A tyrosine on a helix of the target, with a tryptophan one turn along, lies at the centre of this binding site. The target is an Mrr-like N-terminal domain-containing restriction system protein from Actinomycetes, and the binder is a helical miniprotein of 76 residues.

Target sequence: MVGKEVLKQWLVEALSELGGSAHHVRIAERIWAVHEGELRAAGDLFYTWQYDLRWAAQLLRNEGYLQKIDGRSKGIWNLTEAGRMSSSVSATEAIHIEGHVE

Starting binder: DLFEGLSEAEMERYDRKFRRIMRRLRARPEVDPELLAELRALFREIMERHPPGEAEEEFRAYVRGYLAARRAEAAQ

Predicted complex (target, then binder):
């Protein structure tokens, strides 16, 4: 059974898939689309996860993985460079394998 | 944003209040309006540094999601 601590990971995952910048409603929709089964099995988290998502966002901002809110783009959450690197390592290595067969 | 500007200690204190309210709210088969009022007051307290309308918007958005979750659970 998952607890609220997974929401930091799910937030970074979802936001990365959305391009690193997105409105928090879109982030929540992506988390639901990917993790609905886990949320439905999570007990209290099924009812609280959207509140807990905001909690996770603030923790990520404190840790330097999400940009601090500046009031300009209300509701938009943005990964920092550190946040992008923590979630996108595999994409960088996907081309490293030489598949040059001629 | 709900937690904008809060220290970690403040966030933890509010989280304990939120969990207590939600546990009580979820334990009842019907949505208790007094517990919703407590939750509304908590959101206003959390966002006291924001315009009052923003706290109400966050509260209503959360309650919509909560009610949707209850309907989804009841359909099973």
């Amino acid at each position: 059974m998952v607890g609220k601590e997974v929401l930091k990971q799910w937030l970074v995952e979802a936001l990365s898939e959305l391009g690193g910048s997105a409105h928090h409603v879109r982030i929540a929709e992506r988390i639901w689309a990917v993790h609905e089964g886990e949320l439905r099995a999570a007990g209290d988290l099924f009812y609280t996860w959207q509140y807990d998502l905001r909690w996770a966002a603030q923790l990520l901002r404190n840790e330097g993985y999400l940009q601090k809110i500046d009031g300009r783009s209300k509701g938009i959450w943005n990964l920092t460079e550190a946040g992008r690197m923590s979630s996108s390592v595999s994409a960088t290595e996907a081309i490293h394998i030489e598949g040059h067969v001629e | 944003d709900l937690f904008e500007g809060l220290s970690e200690a403040e966030m933890e204190r509010y989280d304990r209040k939120f969990r207590r309210i939600m546990r009580r709210l979820r334990a009842r088969p019907e949505v208790d309006p007094e517990l919703l009022a407590e939750l509304r007051a908590l959101f206003r307290e959390i966002m006291e540094r924001h315009p009052p309308g923003e706290a109400e918007e966050e509260f209503r958005a959360y309650v919509r999601g909560y009610l949707a979750a209850r309907r989804a659970e009841a359909a099973q």

That tyrosine is the target's Tyr51, and the tryptophan is Trp55. The binder meets them and their neighbours with its opening loop and its first and third helices. All structures and outcomes here are computed, not measured in a laboratory. Each variant is built from the best design so far and compared with it, and its mutations are carried forward only if it does better.

## Positions 12 and 25

Q: In the binder's first helix, Glu12 rests against the target's Trp55, while Leu25 has no consistent target contact. What do E12R and L25M do together?

A: Predicted binding is improved, and both mutations are kept. Arg12 only grazes Trp55, and Met25 makes no lasting contact either. The contacts do not explain the gain, and neither mutation can be credited alone.

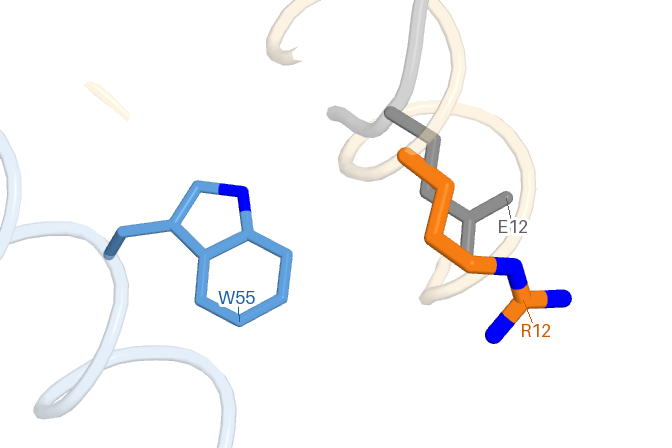
E12R beside the target's Trp55, with the old side chain in gray, the new one in orange and the target in blue. Dashes in these pictures mark polar contacts in a single prediction; some don't hold up in repeat predictions, and the text doesn't count them.

## Position 3

Q: Phe3, in the binder's opening loop, nestles among the target's Tyr51, Arg54, Trp55 and Gln58. How does F3Y, which adds a hydroxyl, fare?

A: It is predicted to diminish binding. Tyr3 keeps the same neighbours and adds a hydrogen bond to Tyr51. That bond may not repay the cost of taking a polar group out of water.

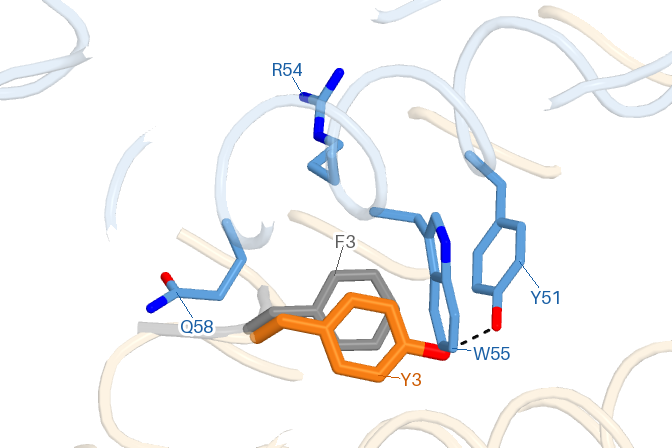
F3Y among the target's Tyr51, Arg54, Trp55 and Gln58.

## Positions 18 and 66

Q: The binder's Phe18, in the first helix, lies against the target's Thr48 and Tyr51, and its Tyr66, in the third, lies against Tyr47. What follows from F18I with Y66I?

A: Predicted binding is greatly reduced, and no reliable bound arrangement emerges. Branched isoleucines probably cannot replace the broad faces of these rings, though the pair does not show which loss matters more.

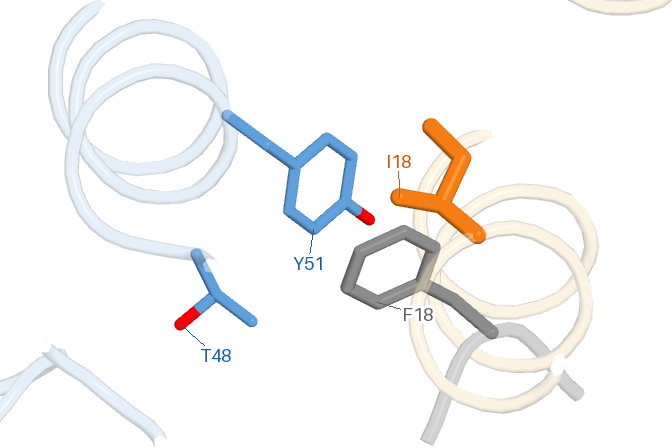
F18I with the target's Thr48 and Tyr51.

## Position 43

Q: Phe43, in the binder's second helix, only brushes the target's Tyr51. What is the effect of F43Y?

A: The mutation is predicted to boost binding and joins the best design so far. Tyr43 touches Tyr51 just as lightly, so the contacts offer no explanation.

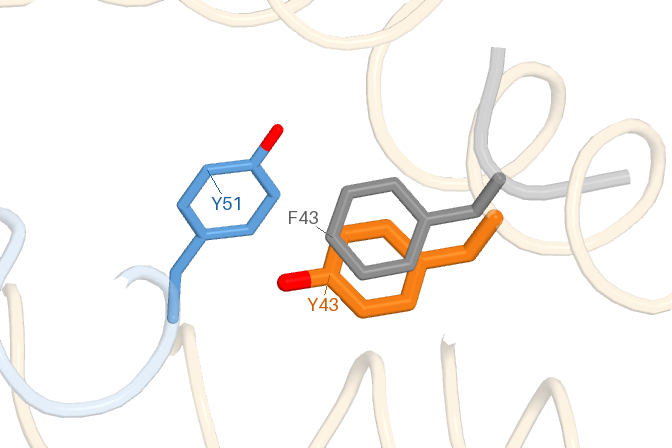
F43Y near the target's Tyr51.

## Position 19

Q: Arg19, in the binder's first helix, forms a salt bridge with the target's Asp52 and a hydrogen bond with Thr48, while sitting near the like charge of Lys4. How does R19S turn out?

A: Predicted binding is sharply reduced. Ser19 makes no stable contact with the target. The lost bonds seem to be worth much more than any relief from repulsion by Lys4.

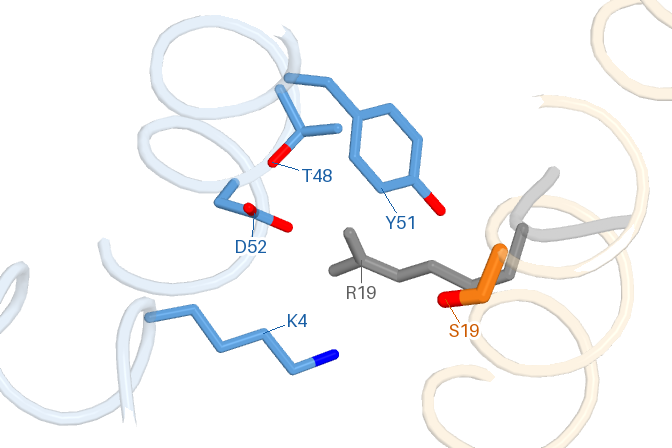
R19S with the target's Lys4, Thr48, Tyr51 and Asp52.

## Positions 18 and 26

Q: The binder's Phe18 covers the target's Thr48 and Tyr51. Farther along the first helix, Arg26 pairs with the target's Asp44 and leans on Tyr47. What happens with F18V and R26L?

A: Together they are predicted to diminish binding greatly. Val18 reaches only Tyr51, and Leu26 touches Asp44 and Tyr47 without a salt bridge. The binder's Met22 now meets Tyr51, but its Arg12 leaves Trp55 and its Asp15 loses a salt bridge to Lys4. Either mutation could be unsettling the helix's fit.

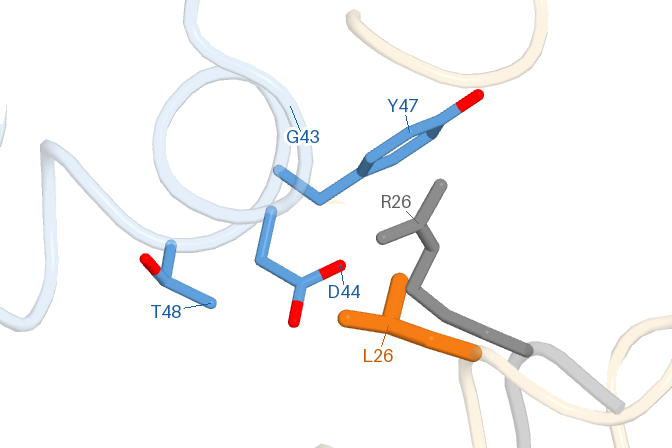
R26L with the target's Gly43, Asp44, Tyr47 and Thr48.

## Position 26

Q: R26G removes the binder side chain that engages the target's Asp44 and Tyr47. What does that do?

A: Predicted binding is severely reduced, with no dependable placement of the binder. Glycine offers neither charge nor packing surface, and its flexibility may also weaken the helix.

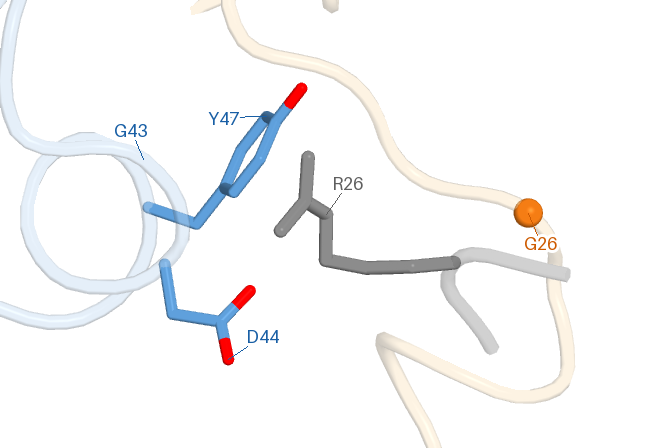
R26G with the target's Gly43, Asp44 and Tyr47.

## Position 11

Q: Met11, in the binder's first helix, sits against the target's Trp55 and Gln58. How does M11R compare?

A: It is predicted to diminish binding steeply, and the model finds no convincing complex. Arginine is also long and flexible, but its charge may be poorly accommodated on the largely nonpolar patch around the target's Trp55 and Leu59.

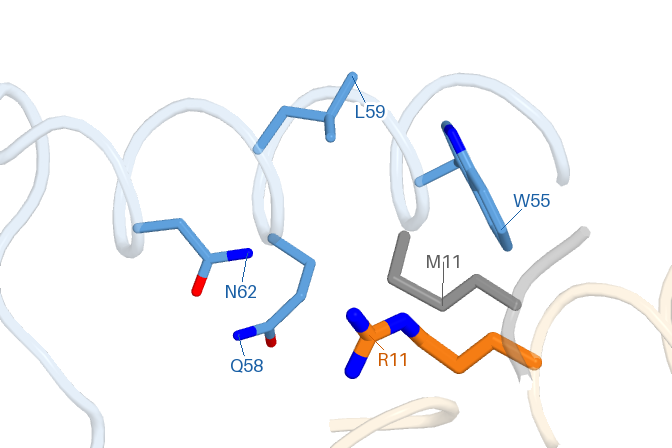
M11R with the target's Trp55, Gln58, Leu59 and Asn62.

## Positions 54 and 58

Q: In the binder's third helix, Glu54 forms a salt bridge with the target's Lys74, and Glu58 forms one with the target's Arg54. What comes of E54L with E58D?

A: Predicted binding is greatly reduced, and the binder's position becomes uncertain. Leucine removes one charge and aspartate shortens the reach of the other. Both bridges could suffer, but their shares cannot be separated.

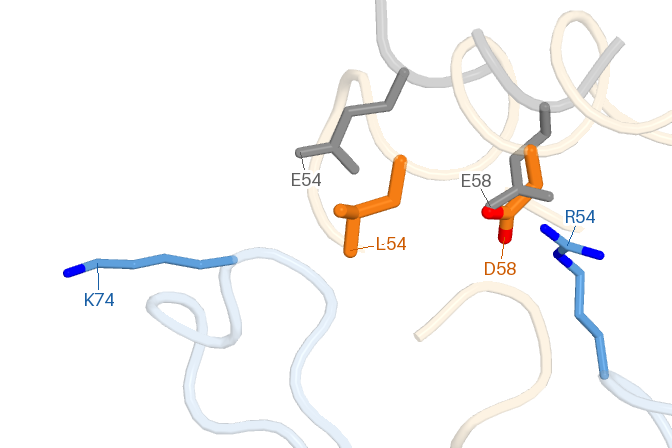
E58D and E54L with the target's Arg54 and Lys74.

## Position 62

Q: Tyr62, in the binder's third helix, hydrogen-bonds to the backbone of the target's Tyr47 and presses against Thr48 and Tyr51. What does Y62I bring?

A: The result is a large reduction in predicted binding. Ile62 touches Gln50 and Tyr51 but loses Thr48 and the backbone bond, while the binder's Glu58 gains packing against Arg54. The site appears to need tyrosine's reach and hydroxyl as well as nonpolar bulk.

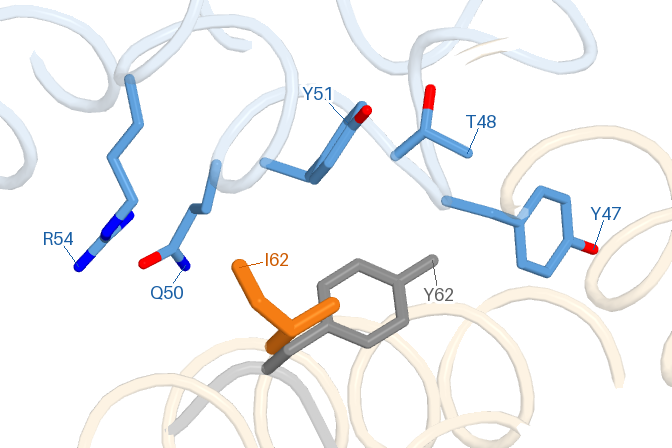
Y62I with the target's Tyr47, Thr48, Gln50, Tyr51 and Arg54.

## Position 18

Q: F18L puts a leucine in place of the binder ring that spans the target's Thr48 and Tyr51. How does it fare?

A: Predicted binding is reduced. Leu18 keeps Tyr51 but loses Thr48. The binder's Asp1, Met11 and Met22 gain packing on Trp77, Leu59 and Tyr51 respectively, but its Arg19 and Tyr62 lose their hydrogen bonds to Thr48 and the Tyr47 backbone. The ring may help hold those neighbouring bonds in place.

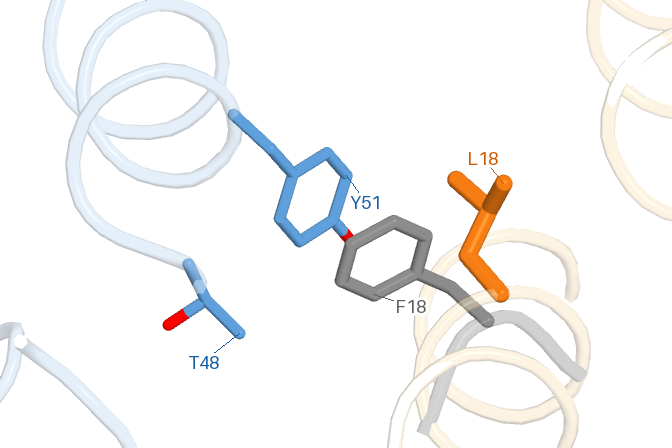
F18L with the target's Thr48 and Tyr51.

## Position 15

Q: Asp15, in the binder's first helix, pairs with the target's Lys4, hydrogen-bonds to Tyr51 and touches Trp55, all near the like-charged Asp52. What does the extra methylene of D15E do?

A: It is predicted to diminish binding greatly. Glu15 keeps the Lys4 bridge and stays near Asp52, but loses Tyr51 and Trp55, and the binder's Arg12 also slips off Trp55. Length seems to matter here even when charge is preserved.

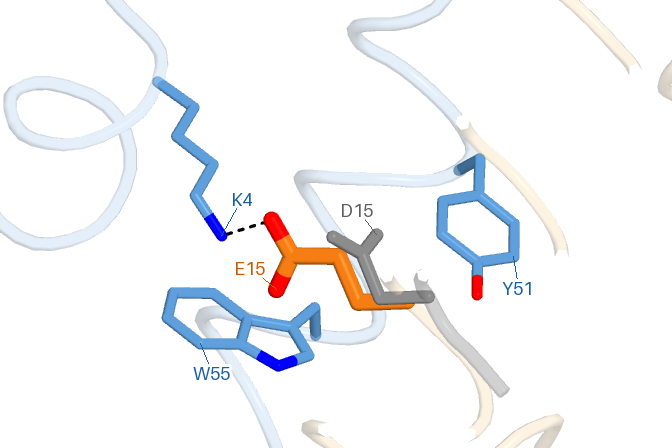
D15E with the target's Lys4, Tyr51 and Trp55.

## Positions 58 and 62

Q: The binder's Glu58 pairs with the target's Arg54, and its Tyr62 contacts Thr48, Tyr51 and the Tyr47 backbone. What happens with E58D and Y62R?

A: Predicted binding is sharply reduced, and no trustworthy complex forms in the model. Losing the tyrosine could be enough, given Y62I, and a new positive charge near the target's Arg54 may add to the cost. The part played by E58D remains unknown.

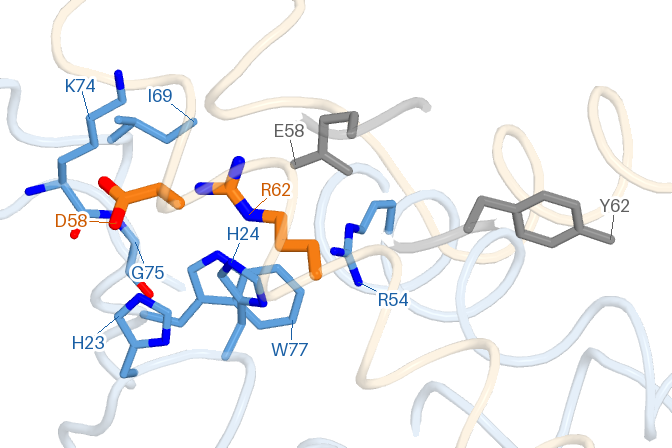
Y62R and E58D, overlaid on the earlier design's pose, with target residues including His24, Arg54, Lys74 and Trp77.

## Position 3 again

Q: F3V places a small, branched side chain where the binder's Phe3 meets the target's Tyr51, Arg54, Trp55 and Gln58. What is the outcome?

A: Predicted binding is much reduced, and the binder shifts on the target. Val3 retains only Gln58. The binder's Asp15 loses its bonds to Lys4 and Tyr51, and its Arg19 loses the bond to Thr48. Taken with F3Y, this suggests that a plain aromatic ring here anchors the whole arrangement.

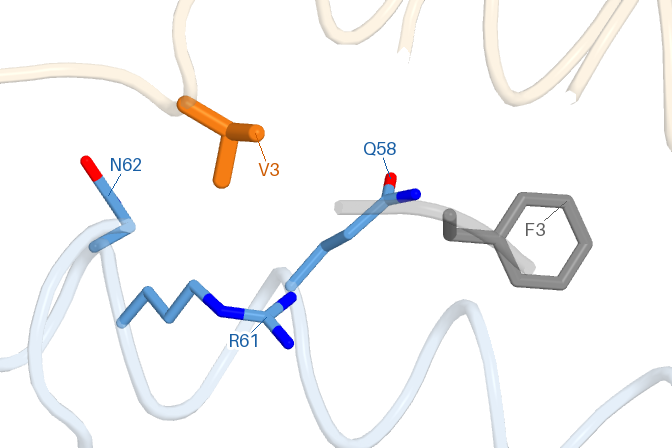
F3V, with the old binder overlaid on the new pose, beside the target's Gln58, Arg61 and Asn62.

## Positions 19 and 43

Q: The binder's Arg19 bonds to the target's Thr48 and Asp52, while its Tyr43 skims Tyr51. How do R19F and Y43D fare together?

A: They are predicted to diminish binding severely, leaving no credible docking position. Phenylalanine cannot make arginine's polar bonds, and aspartate may disturb the binder's own packing. R19S suggests that losing the arginine could suffice.

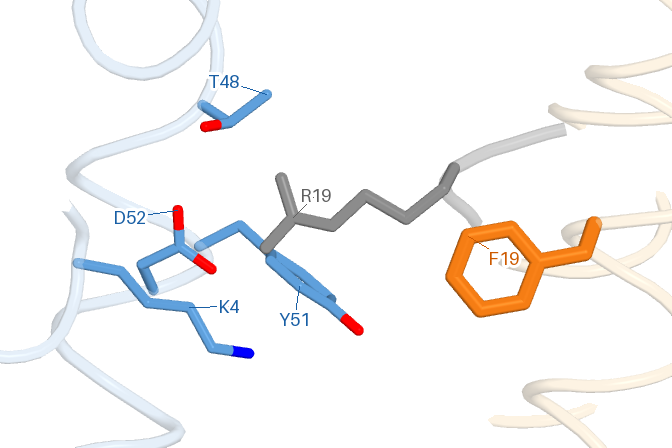
R19F, overlaid on the earlier design's pose, with the target's Lys4, Thr48, Tyr51 and Asp52.

## Position 19 again

Q: R19H offers a polar ring where the binder's arginine engages the target's Thr48 and Asp52. What follows?

A: Predicted binding is greatly reduced. His19 rests on Thr48 and hydrogen-bonds to Asp52, but the salt bridge and the Thr48 hydrogen bond are gone. Histidine is shorter and mostly neutral, so all the variants here point to a need for a long, positive side chain.

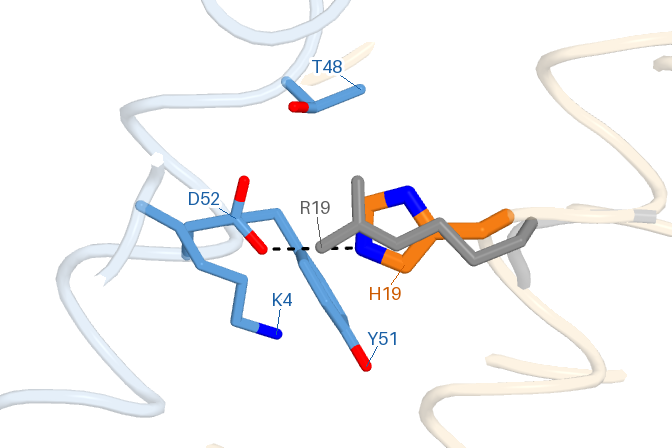
R19H with the target's Lys4, Thr48, Tyr51 and Asp52.

## Position 73

Q: Glu73, near the end of the binder's third helix, lies against the target's Tyr47 and hydrogen-bonds to it. What does the charge reversal E73R do?

A: Predicted binding is improved, and the mutation is kept. Arg73 gives up that hydrogen bond but bonds to the backbone of the target's Arg40 and Ala42, and lies across Phe46 and Tyr47. The binder's Met11 also gains contact with Leu59. Arginine probably suits this spot because it can reach backbone carbonyls and donate hydrogen bonds to them, which glutamate cannot do.

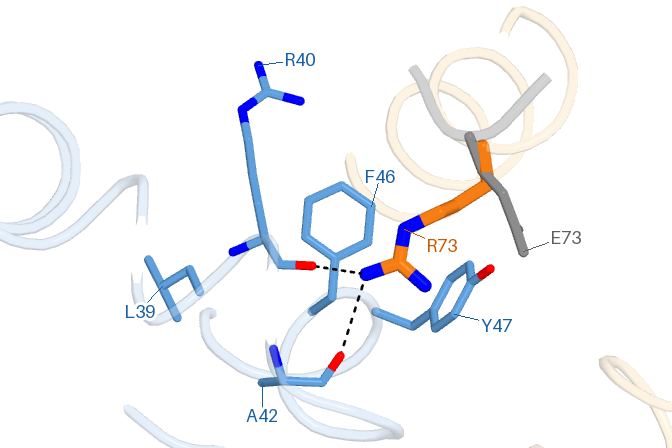
E73R with the target's Leu39, Arg40, Ala42, Phe46 and Tyr47.

## Position 18 again

Q: F18K sets a lysine where the binder's phenylalanine covers the target's Thr48 and Tyr51. How does it turn out?

A: It is predicted to diminish binding greatly, and the model cannot place the binder with confidence. Lysine lacks the flat ring and probably brings a charge into a sheltered spot.

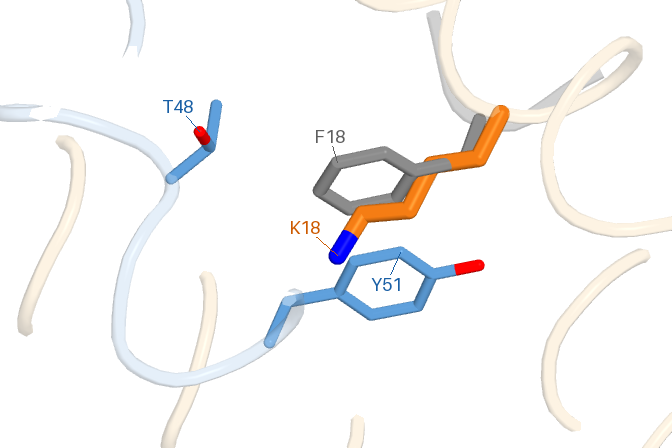
F18K with the target's Thr48 and Tyr51.

## What the target wants

The best design overall carries E12R, L25M, F43Y and E73R. Its predicted binding is greatly improved over the start, and its interface is modelled with confidence.

Final binder: DLFEGLSEAEMRRYDRKFRRIMRRMRARPEVDPELLAELRALYREIMERHPPGEAEEEFRAYVRGYLAARRARAAQ

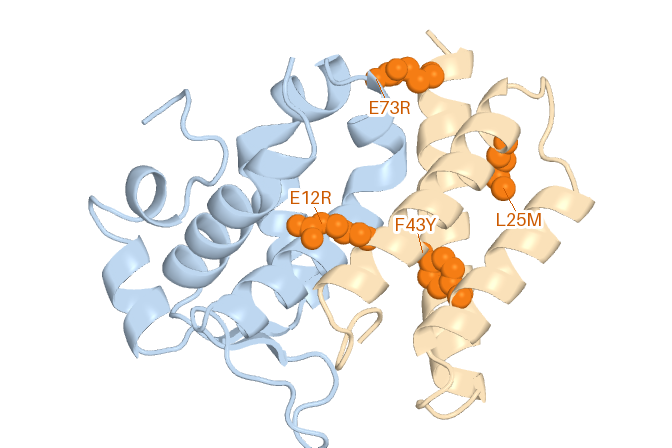
The final complex, with the target in pale blue, the binder in pale orange and the side chains that differ from the start as orange spheres.

The predictions favor a core of rings around the target's Tyr51: phenylalanine at binder positions 3 and 18, and tyrosine at 62, where it also bonds to the Tyr47 backbone. Beside the target's Trp55, they prefer methionine to arginine at position 11.

Around that core, they favor charged side chains of the right length. The binder's Asp15 serves the target's Lys4 and Tyr51, Arg19 serves Asp52 and Thr48, Arg26 serves Asp44, and Arg73 reaches the backbone of Arg40 and Ala42. The binder's Glu54, Glu58 and Tyr66 seem worth keeping, though they are changed only in pairs. Its Arg12, Met25 and Tyr43 accompany predicted gains without a clear structural reason.

The predictions argue against shrinking the core rings, adding a hydroxyl at binder position 3, placing positive charge at 11 or 18, lengthening Asp15, and giving up the arginines at 19 and 26.